# Side-chain swaps in a nanobody against a DUF4926 protein

The target was the DUF4926 domain-containing protein from Massilia sp. CF038.

Target sequence: MVDPKIKLYDAVRIKGLSQPHVFESDCFNMRQPRVGDVAYVIEIYEGPPGYELECSGENGITEWLLAFSPEEVELEKVAGSANG

Starting nanobody, numbered sequentially along the chain: QVQLVESGGGLVQAGGSLRLSCVVSGSISGGYVVGWYRQAPGKQRELVAAISSVGLIRYVDSVKGRFTISKDNAKKTVYLQMNSLKPEDTADYFCNLIGLMDRDLSVWGQGTQVTVSS

The two are predicted to dock like this:
């Protein structure tokens, strides 16, 4: 079940990853996610529940775009996120 | 089940244009990414451009400013507009769809050939 306090377009920090994926480079994935990454919530899914997260580098280029079930990821809202 | 059908390839002179289409059939739960890839003879298949279901877009450097990826959700179609074509763009072009929530969803089309003559 997704955390109801996390809203679309919030900035979130990855605090934990429960089942790390074997990395495969693809369209938007230049590297695997890491604990400590800051990402944006670009979609929240309900059936099944999940977060679509996008992490960009300093140059604005997407480093990874992945969806996680709530069980796979521990998230913390970053201070200064939009109204949430 | 999800299927992809490419079209729009052909023979074109250098400097010319083509528009490729990738028609998506079937139902997809959750988010997805559609990528256009190309493969020249004797080379590995390489990404050209990608678009996510929410509209994030990426291009590789060699096509920036010349190619445009877009989608029409009503027609379930992803387009690749290719302008200022060069002989090095000659390749078999494939679209691929990857599910974001459905990680087992990965589908390739059969490809459409683009040949750019000088």
């Amino acid at each position: 079940m997704v955390d109801p306090k996390i809203k679309l377009y919030d900035a979130v920090r990855i605090k934990g990853l429960s089942q790390p994926h074997v990395f495969e480079s693809d369209c938007f994935n230049m590297r695997q996610p890491r604990v400590g990454d800051v990402a944006y919530v670009i979609e929240i899914y309900e059936g099944p529940p999940g977060y679509e997260l996008e992490c960009s580098g300093e140059n604005g280029i997407t480093e990874w775009l992945l969806a996680f079930s709530p069980e796979e990821v521990e998230l913390e809202k970053v201070a200064g996120s939009a109204n949430g | 089940q999800v299927q992809l059908v490419e079209s729009g390839g052909g023979l074109v002179q250098a400097g010319g244009s083509l528009r490729l289409s990738c028609v998506v059939s079937g139902s997809i739960s959750g988010g997805y990414v559609v990528g256009w890839y190309r493969q020249a003879p004797g080379k590995q298949r390489e990404l050209v451009a990608a678009i996510s279901s929410v509209g994030l877009i990426r291009y590789v450097d060699s096509v920036k400013g010349r190619f445009t990826i877009s989608k029409d959700n009503a027609k379930k179609t992803v387009y690749l507009q290719m302008n200022s074509l060069k002989p090095e763009d000659t390749a078999d072009y494939f679209c691929n769809l990857i599910g974001l929530m459905d990680r087992d969803l990965s589908v390739w089309g059969q490809g459409t050939q683009v040949t750019v003559s000088s």

All structures and outcomes here were computed by a model, and none was confirmed by experiment.

## Variant 1

Val33Met/Gly35Trp/Leu56Asn made the nanobody far less likely to bind, by the model. In the starting binder, Val33 had rested against target Cys27 and Phe28, Gly35 had grazed Cys27, and Leu56 had lain across target Phe28, Ile42, Glu54 and Leu65. The variant could not be placed reliably. Crowding in CDR1 and lost hydrophobic contact in CDR2 were both plausible causes.

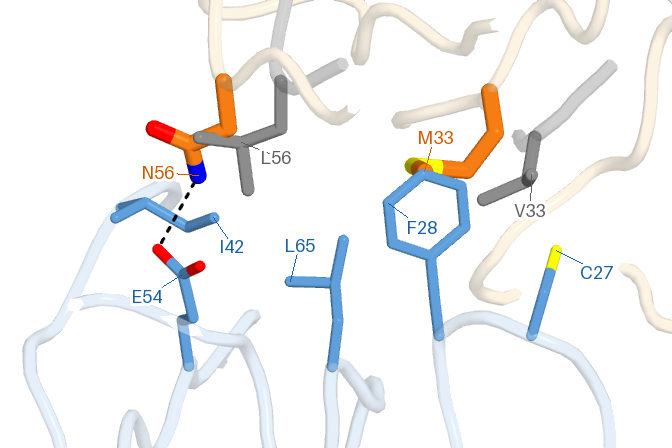
Leu56Asn and Val33Met near target Cys27, Phe28, Ile42 and Leu65, with old side chains gray, new ones orange and target residues blue. Here and below, any dashes link polar atoms that lie close in one sampled model; the discussion ignores those that don't recur across predictions.

## Variant 2

With Val34Ile/Ile98Gln, the model judged binding more likely, and this became the current lead. Binder position 34 made no lasting target contact before or after. Gln98 gave up the contact of Ile98 with target Asp26, and binder Leu56 lost its packing against target Ile42, so the contacts did not explain the gain.

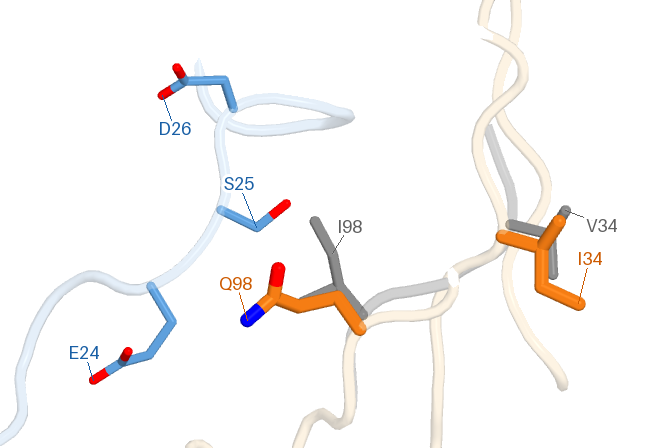
Ile98Gln and Val34Ile, shown with target Glu24, Ser25 and Asp26.

## Variant 3

Gly35Tyr left predicted binding far less likely. The glycine had just reached target Cys27, and with tyrosine no dependable complex emerged. There was probably too little room for an aromatic ring.

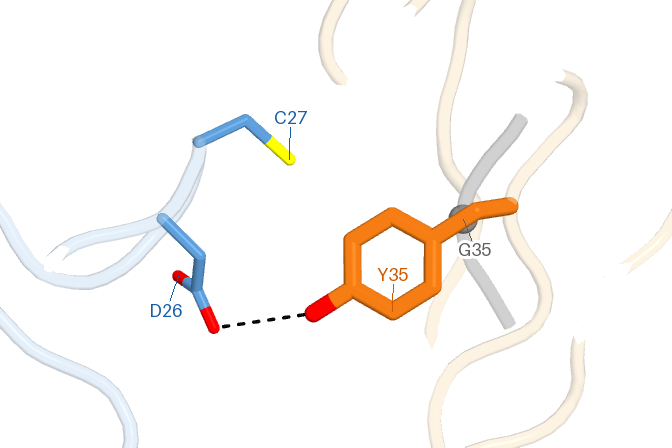
Gly35Tyr beside target Asp26 and Cys27.

## Variant 4

The model rated Arg103Pro much less likely to bind. This CDR3 arginine had leaned on target His21, hydrogen-bonded to the backbone of Ala67 and formed a salt bridge with Glu72. Proline offered neither charge nor a hydrogen-bond donor and may also have bent the loop, which could explain why no convincing arrangement was found.

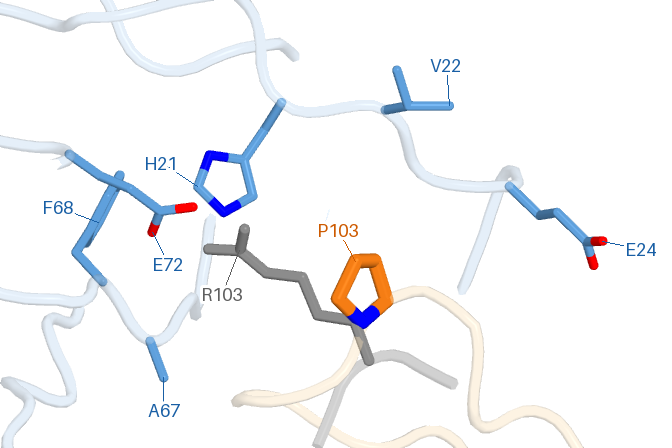
Arg103Pro with target His21, Ala67 and Glu72.

## Variant 5

After Val33Pro, binding was far less likely in the prediction. Valine had covered target Cys27 and Phe28, whereas the proline variant had no clear position on the target. Lacking a backbone NH, proline may have disturbed the strand supporting this contact.

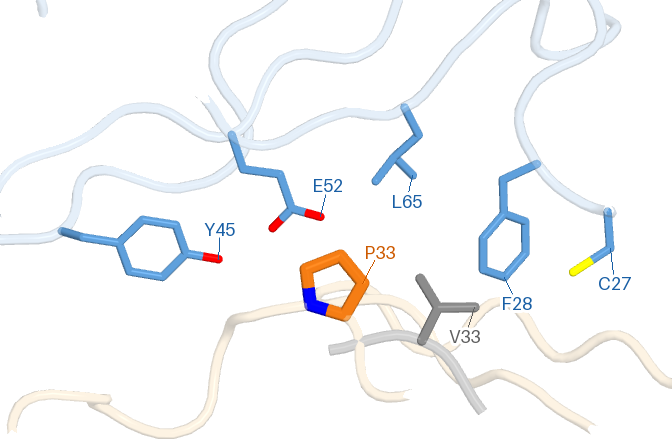
Val33Pro facing target Cys27 and Phe28.

## Variant 6

Val33Ile/Gln98Ser lowered the modelled likelihood of binding. Binder Ile33 met target Cys27 and Phe28 just as valine had, and neither residue at binder position 98 held a steady contact. The contacts therefore left the decline unexplained.

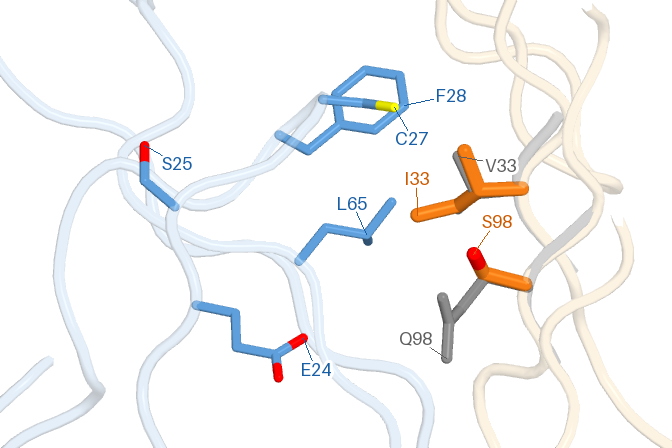
Val33Ile and Gln98Ser with target Glu24, Ser25, Cys27 and Phe28.

## Variant 7

Gly31Met/Val54Trp was far less likely to bind, according to the model. The backbone of binder Gly31 had hydrogen-bonded to target Tyr45, and binder Val54 had sat against target Ile42. No trustworthy complex was obtained, and either larger side chain might have obstructed the approach.

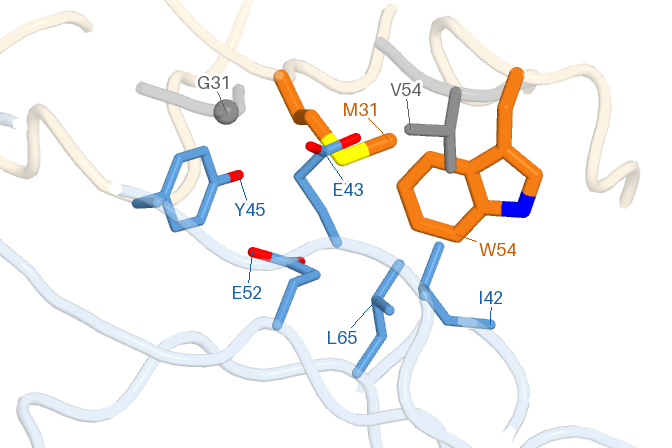
Gly31Met and Val54Trp near target Ile42, Glu43 and Tyr45.

## Variant 8

Predicted binding became much less likely with Gly30Asn/Gly31Leu. Both glycines had faced target Tyr45, the first brushing it and the second making the backbone hydrogen bond. The variant's placement was uncertain, perhaps because CDR1 needed the flexibility or small size of at least one glycine.

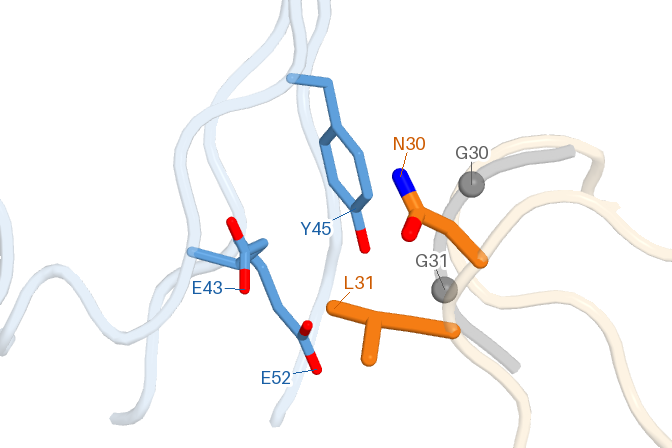
Gly31Leu and Gly30Asn with target Glu43, Tyr45 and Glu52.

## Variant 9

Val54Ala made binding more likely by the model and was carried into the current lead. Valine had packed against target Ile42, while alanine only skimmed Ile42 and Glu52. The valine contact was apparently dispensable, and a smaller side chain may have let CDR2 settle more comfortably.

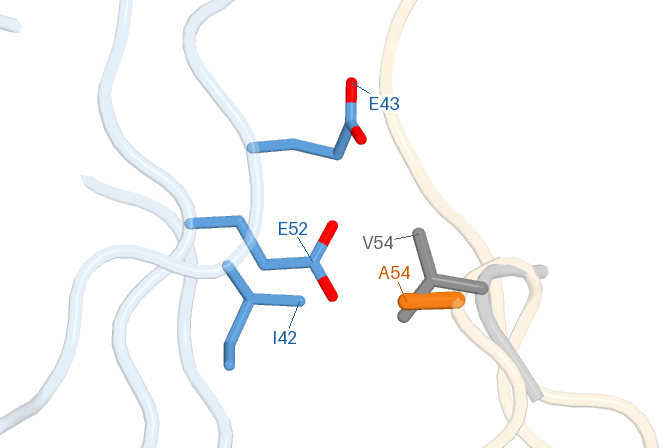
Val54Ala beside target Ile42, Glu43 and Glu52.

## Variant 10

Ser29Thr left the predicted likelihood of binding essentially unchanged and was not kept. Serine had lightly touched target Gly47 and Pro48. Threonine, with its extra methyl group, made firmer contact with Pro48, to no evident benefit.

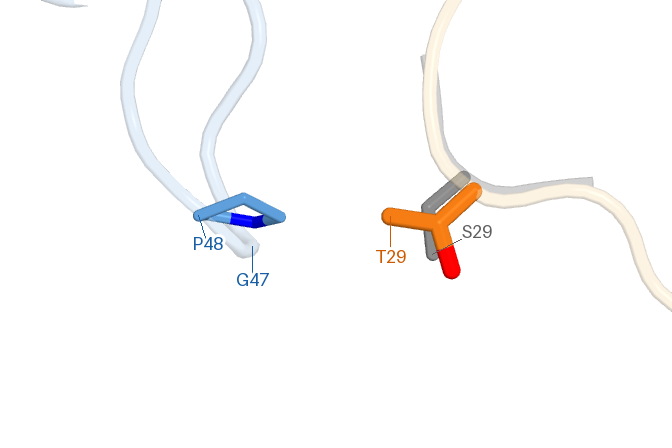
Ser29Thr next to target Gly47 and Pro48.

## Variant 11

The model found Gly35Ser/Ala50His far less likely to bind. Binder Ala50 had fitted against target Cys27 and Phe28, with binder Gly35 at the edge of Cys27. The variant adopted no reliable orientation, suggesting that this snug site could not take one or both of the larger, more polar residues.

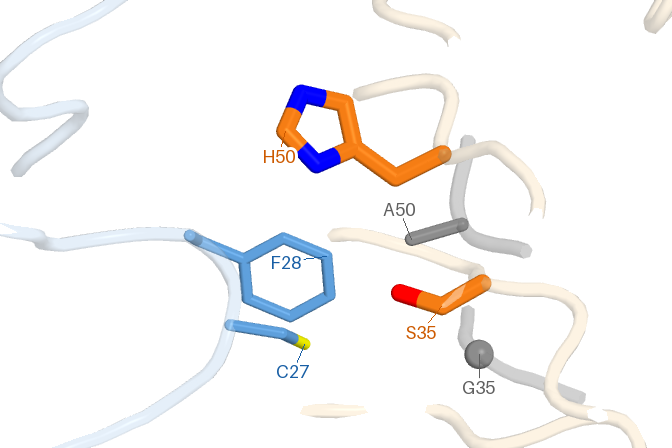
Ala50His and Gly35Ser around target Cys27 and Phe28.

## Variant 12

Ala50Leu/Ser53Gly/Ile57Thr sharply reduced the computed likelihood of binding. Binder Leu50 still met target Cys27 and Phe28, Thr57 still brushed Phe28, and Gly53 lost a faint contact with target Glu52. Elsewhere, binder Val33 came away from Cys27, while binder Arg58 gained hydrogen bonds to the backbones of target Phe28 and Thr62 and packed against the latter. Leucine may have wedged the surfaces into a poorer fit, although its effect was not isolated.

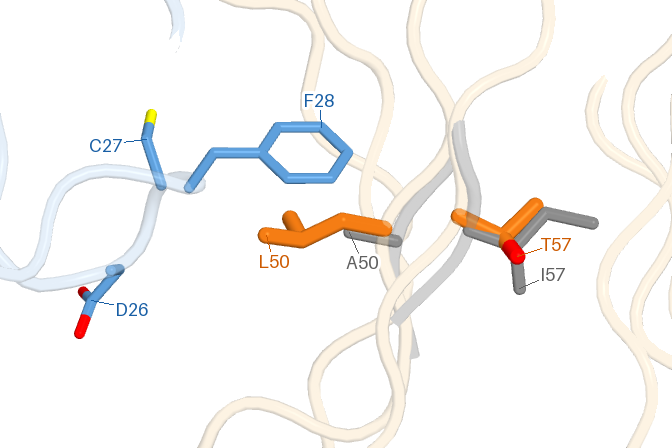
Ala50Leu and Ile57Thr with target Asp26, Cys27 and Phe28.

## Variant 13

With Gly31Phe, the nanobody was predicted to be far less likely to bind. Glycine had supplied the backbone hydrogen bond to target Tyr45, and its replacement gave no credible complex. This single swap supported the inference that binder position 31 tolerated bulk poorly, consistent with the earlier methionine and leucine variants.

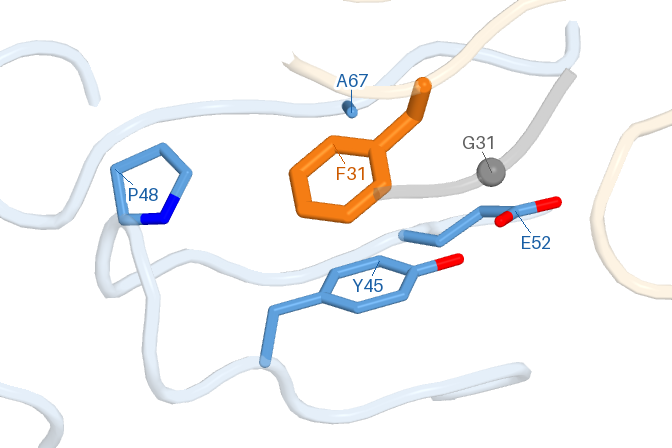
Gly31Phe near target Tyr45, Pro48, Glu52 and Ala67.

## Variant 14

Gly30Phe was less likely to bind in the model. Where glycine had merely grazed target Tyr45, the ring lay against Tyr45, Gly47 and Pro48, but binder Met101 lost its contact with target Gly50. The new ring may have competed with CDR3 for the same patch.

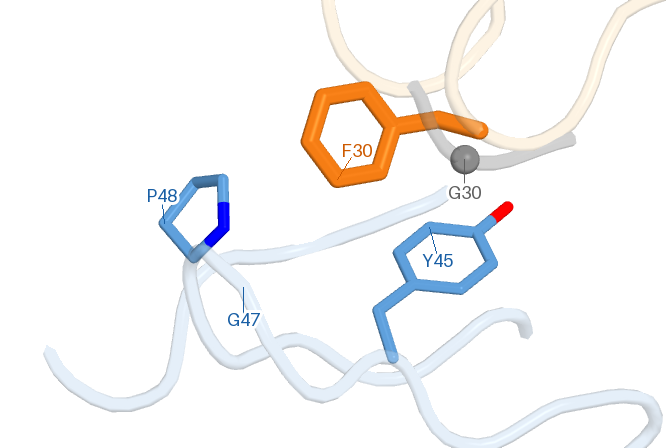
Gly30Phe alongside target Tyr45, Gly47 and Pro48.

## Variant 15

For Gly35Thr/Leu100Tyr, modelled binding was much less likely. Binder Leu100 had nestled against target Glu52 and Leu65, and binder Gly35 had bordered target Cys27. The complex was too uncertain to interpret. Either swap could have caused crowding, though every variant replacing Gly35 had fared similarly.

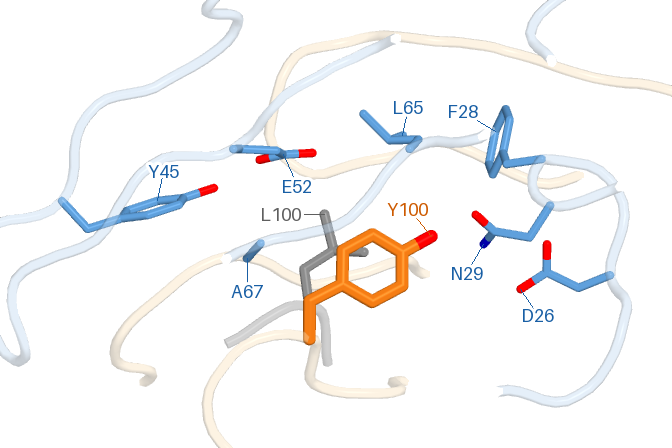
Leu100Tyr with target Phe28, Tyr45, Glu52 and Leu65.

## Variant 16

Arg103Val made predicted binding less likely. Valine kept only a glancing contact with target His21, giving up the hydrogen bonds to His21 and the Ala67 backbone and the salt bridge to Glu72. Together with the proline result, this suggested that arginine's reach and polar tip mattered.

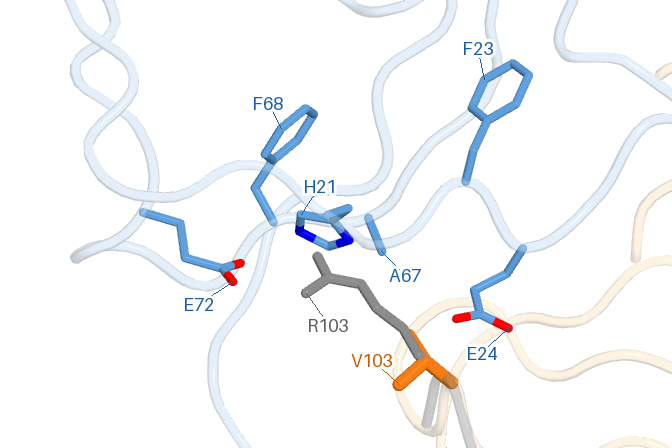
Arg103Val opposite target His21, Ala67 and Glu72.

## Variant 17

By the model, Ser29Asn/Ile57Leu/Met101Phe was far less likely to bind. Binder Asn29 retained light contact with target Gly47 and Pro48, as did binder Leu57 with target Phe28. Phe101 kept methionine's contacts with target Tyr45, Gly50 and Ala67 and added Phe68. Nothing in these contacts accounted for so large a fall.

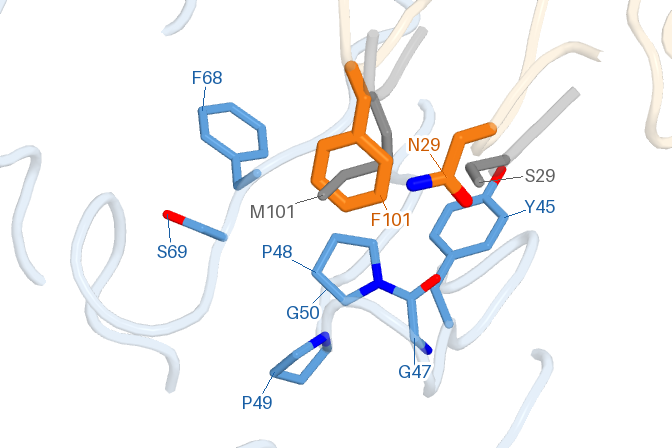
Met101Phe and Ser29Asn near target Tyr45, Pro48, Gly50 and Phe68.

## Variant 18

Met101Leu/Asp102Asn/Ser106Thr raised the predicted likelihood of binding, and all three swaps joined the current lead. Binder Leu101 kept target Tyr45 and Ala67, left Gly50, and reached Pro48, Phe68 and Ser69. The backbone hydrogen bond to Tyr45 moved from binder Gly31 to Gly30, while binder positions 102 and 106 still made no steady contact. Branched leucine may have fitted better, or removing aspartate's charge may have suited an acidic target, but the swaps were not tested separately.

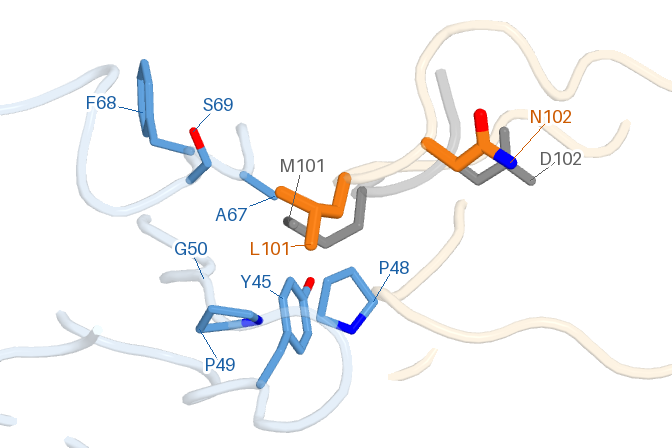
Met101Leu and Asp102Asn with target Tyr45, Pro48, Ala67, Phe68 and Ser69.

## Variant 19

Ala54Met/Leu101Lys left the nanobody far less likely to bind, by the model. Met54, like alanine, only skimmed target Ile42, Glu43 and Glu52. Lys101 kept target Tyr45 and Pro48 and hydrogen-bonded to the Gly47 backbone, but lost Ala67, Phe68 and Ser69. Binder Gly30 also lost its bond to Tyr45, although binder Leu100 gained contact with target Leu65. A charge on this largely nonpolar patch was a plausible but unproven cause.

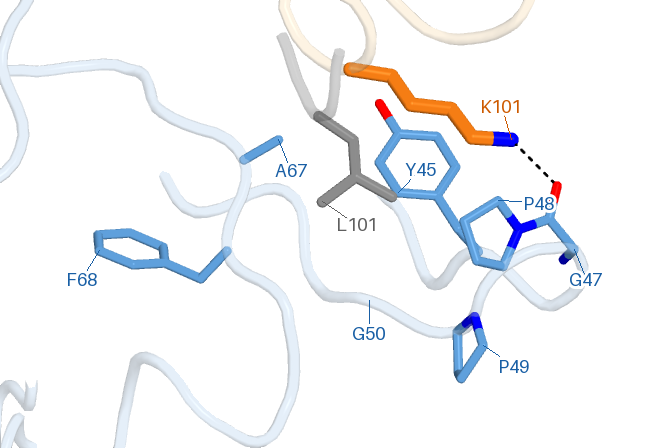
Leu101Lys near target Tyr45, Gly47, Pro48 and Ala67.

## The resulting design and the target's preferences

The best design was variant 18, carrying Val34Ile/Val54Ala/Ile98Gln/Met101Leu/Asp102Asn/Ser106Thr. The model placed it confidently and judged it far more likely to bind than the starting nanobody.

Final sequence: QVQLVESGGGLVQAGGSLRLSCVVSGSISGGYVIGWYRQAPGKQRELVAAISSAGLIRYVDSVKGRFTISKDNAKKTVYLQMNSLKPEDTADYFCNLQGLLNRDLTVWGQGTQVTVSS

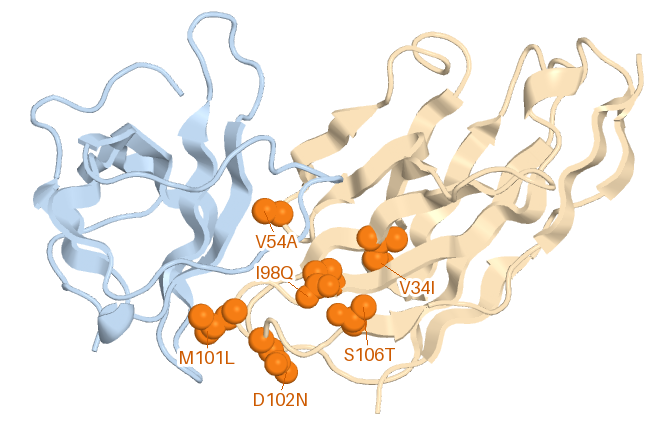
The whole final complex, with the target pale blue, the binder pale orange and side chains that differ from the start as orange spheres.

The predictions favored a compact, nonpolar cradle for target Cys27 and Phe28, formed by binder Val33, Leu47, Ala50 and Leu56, with Arg58 hydrogen-bonding to the target backbone at Asp26 and Cys27. Beside target Tyr45, they favored glycines at binder positions 30 and 31, one supplying a backbone hydrogen bond. In CDR3, the preferred design set Leu100 against target Glu52 and Leu101 across target Tyr45, Pro48 and Ala67 to Ser69, while the long, positive Arg103 linked target His21, Ala67 and Glu72. At binder position 54, alanine was preferred to valine.

The predictions disfavored aromatic rings in place of binder Gly30, Gly31 or Gly35, proline at 33, and loss of Arg103. Larger residues at 50, tyrosine at 100, and phenylalanine or lysine at 101 also looked unfavorable, though only in combination with other swaps. Overall, the model favored keeping small residues where the surfaces came close, and added contacts alone were a poor guide to predicted binding.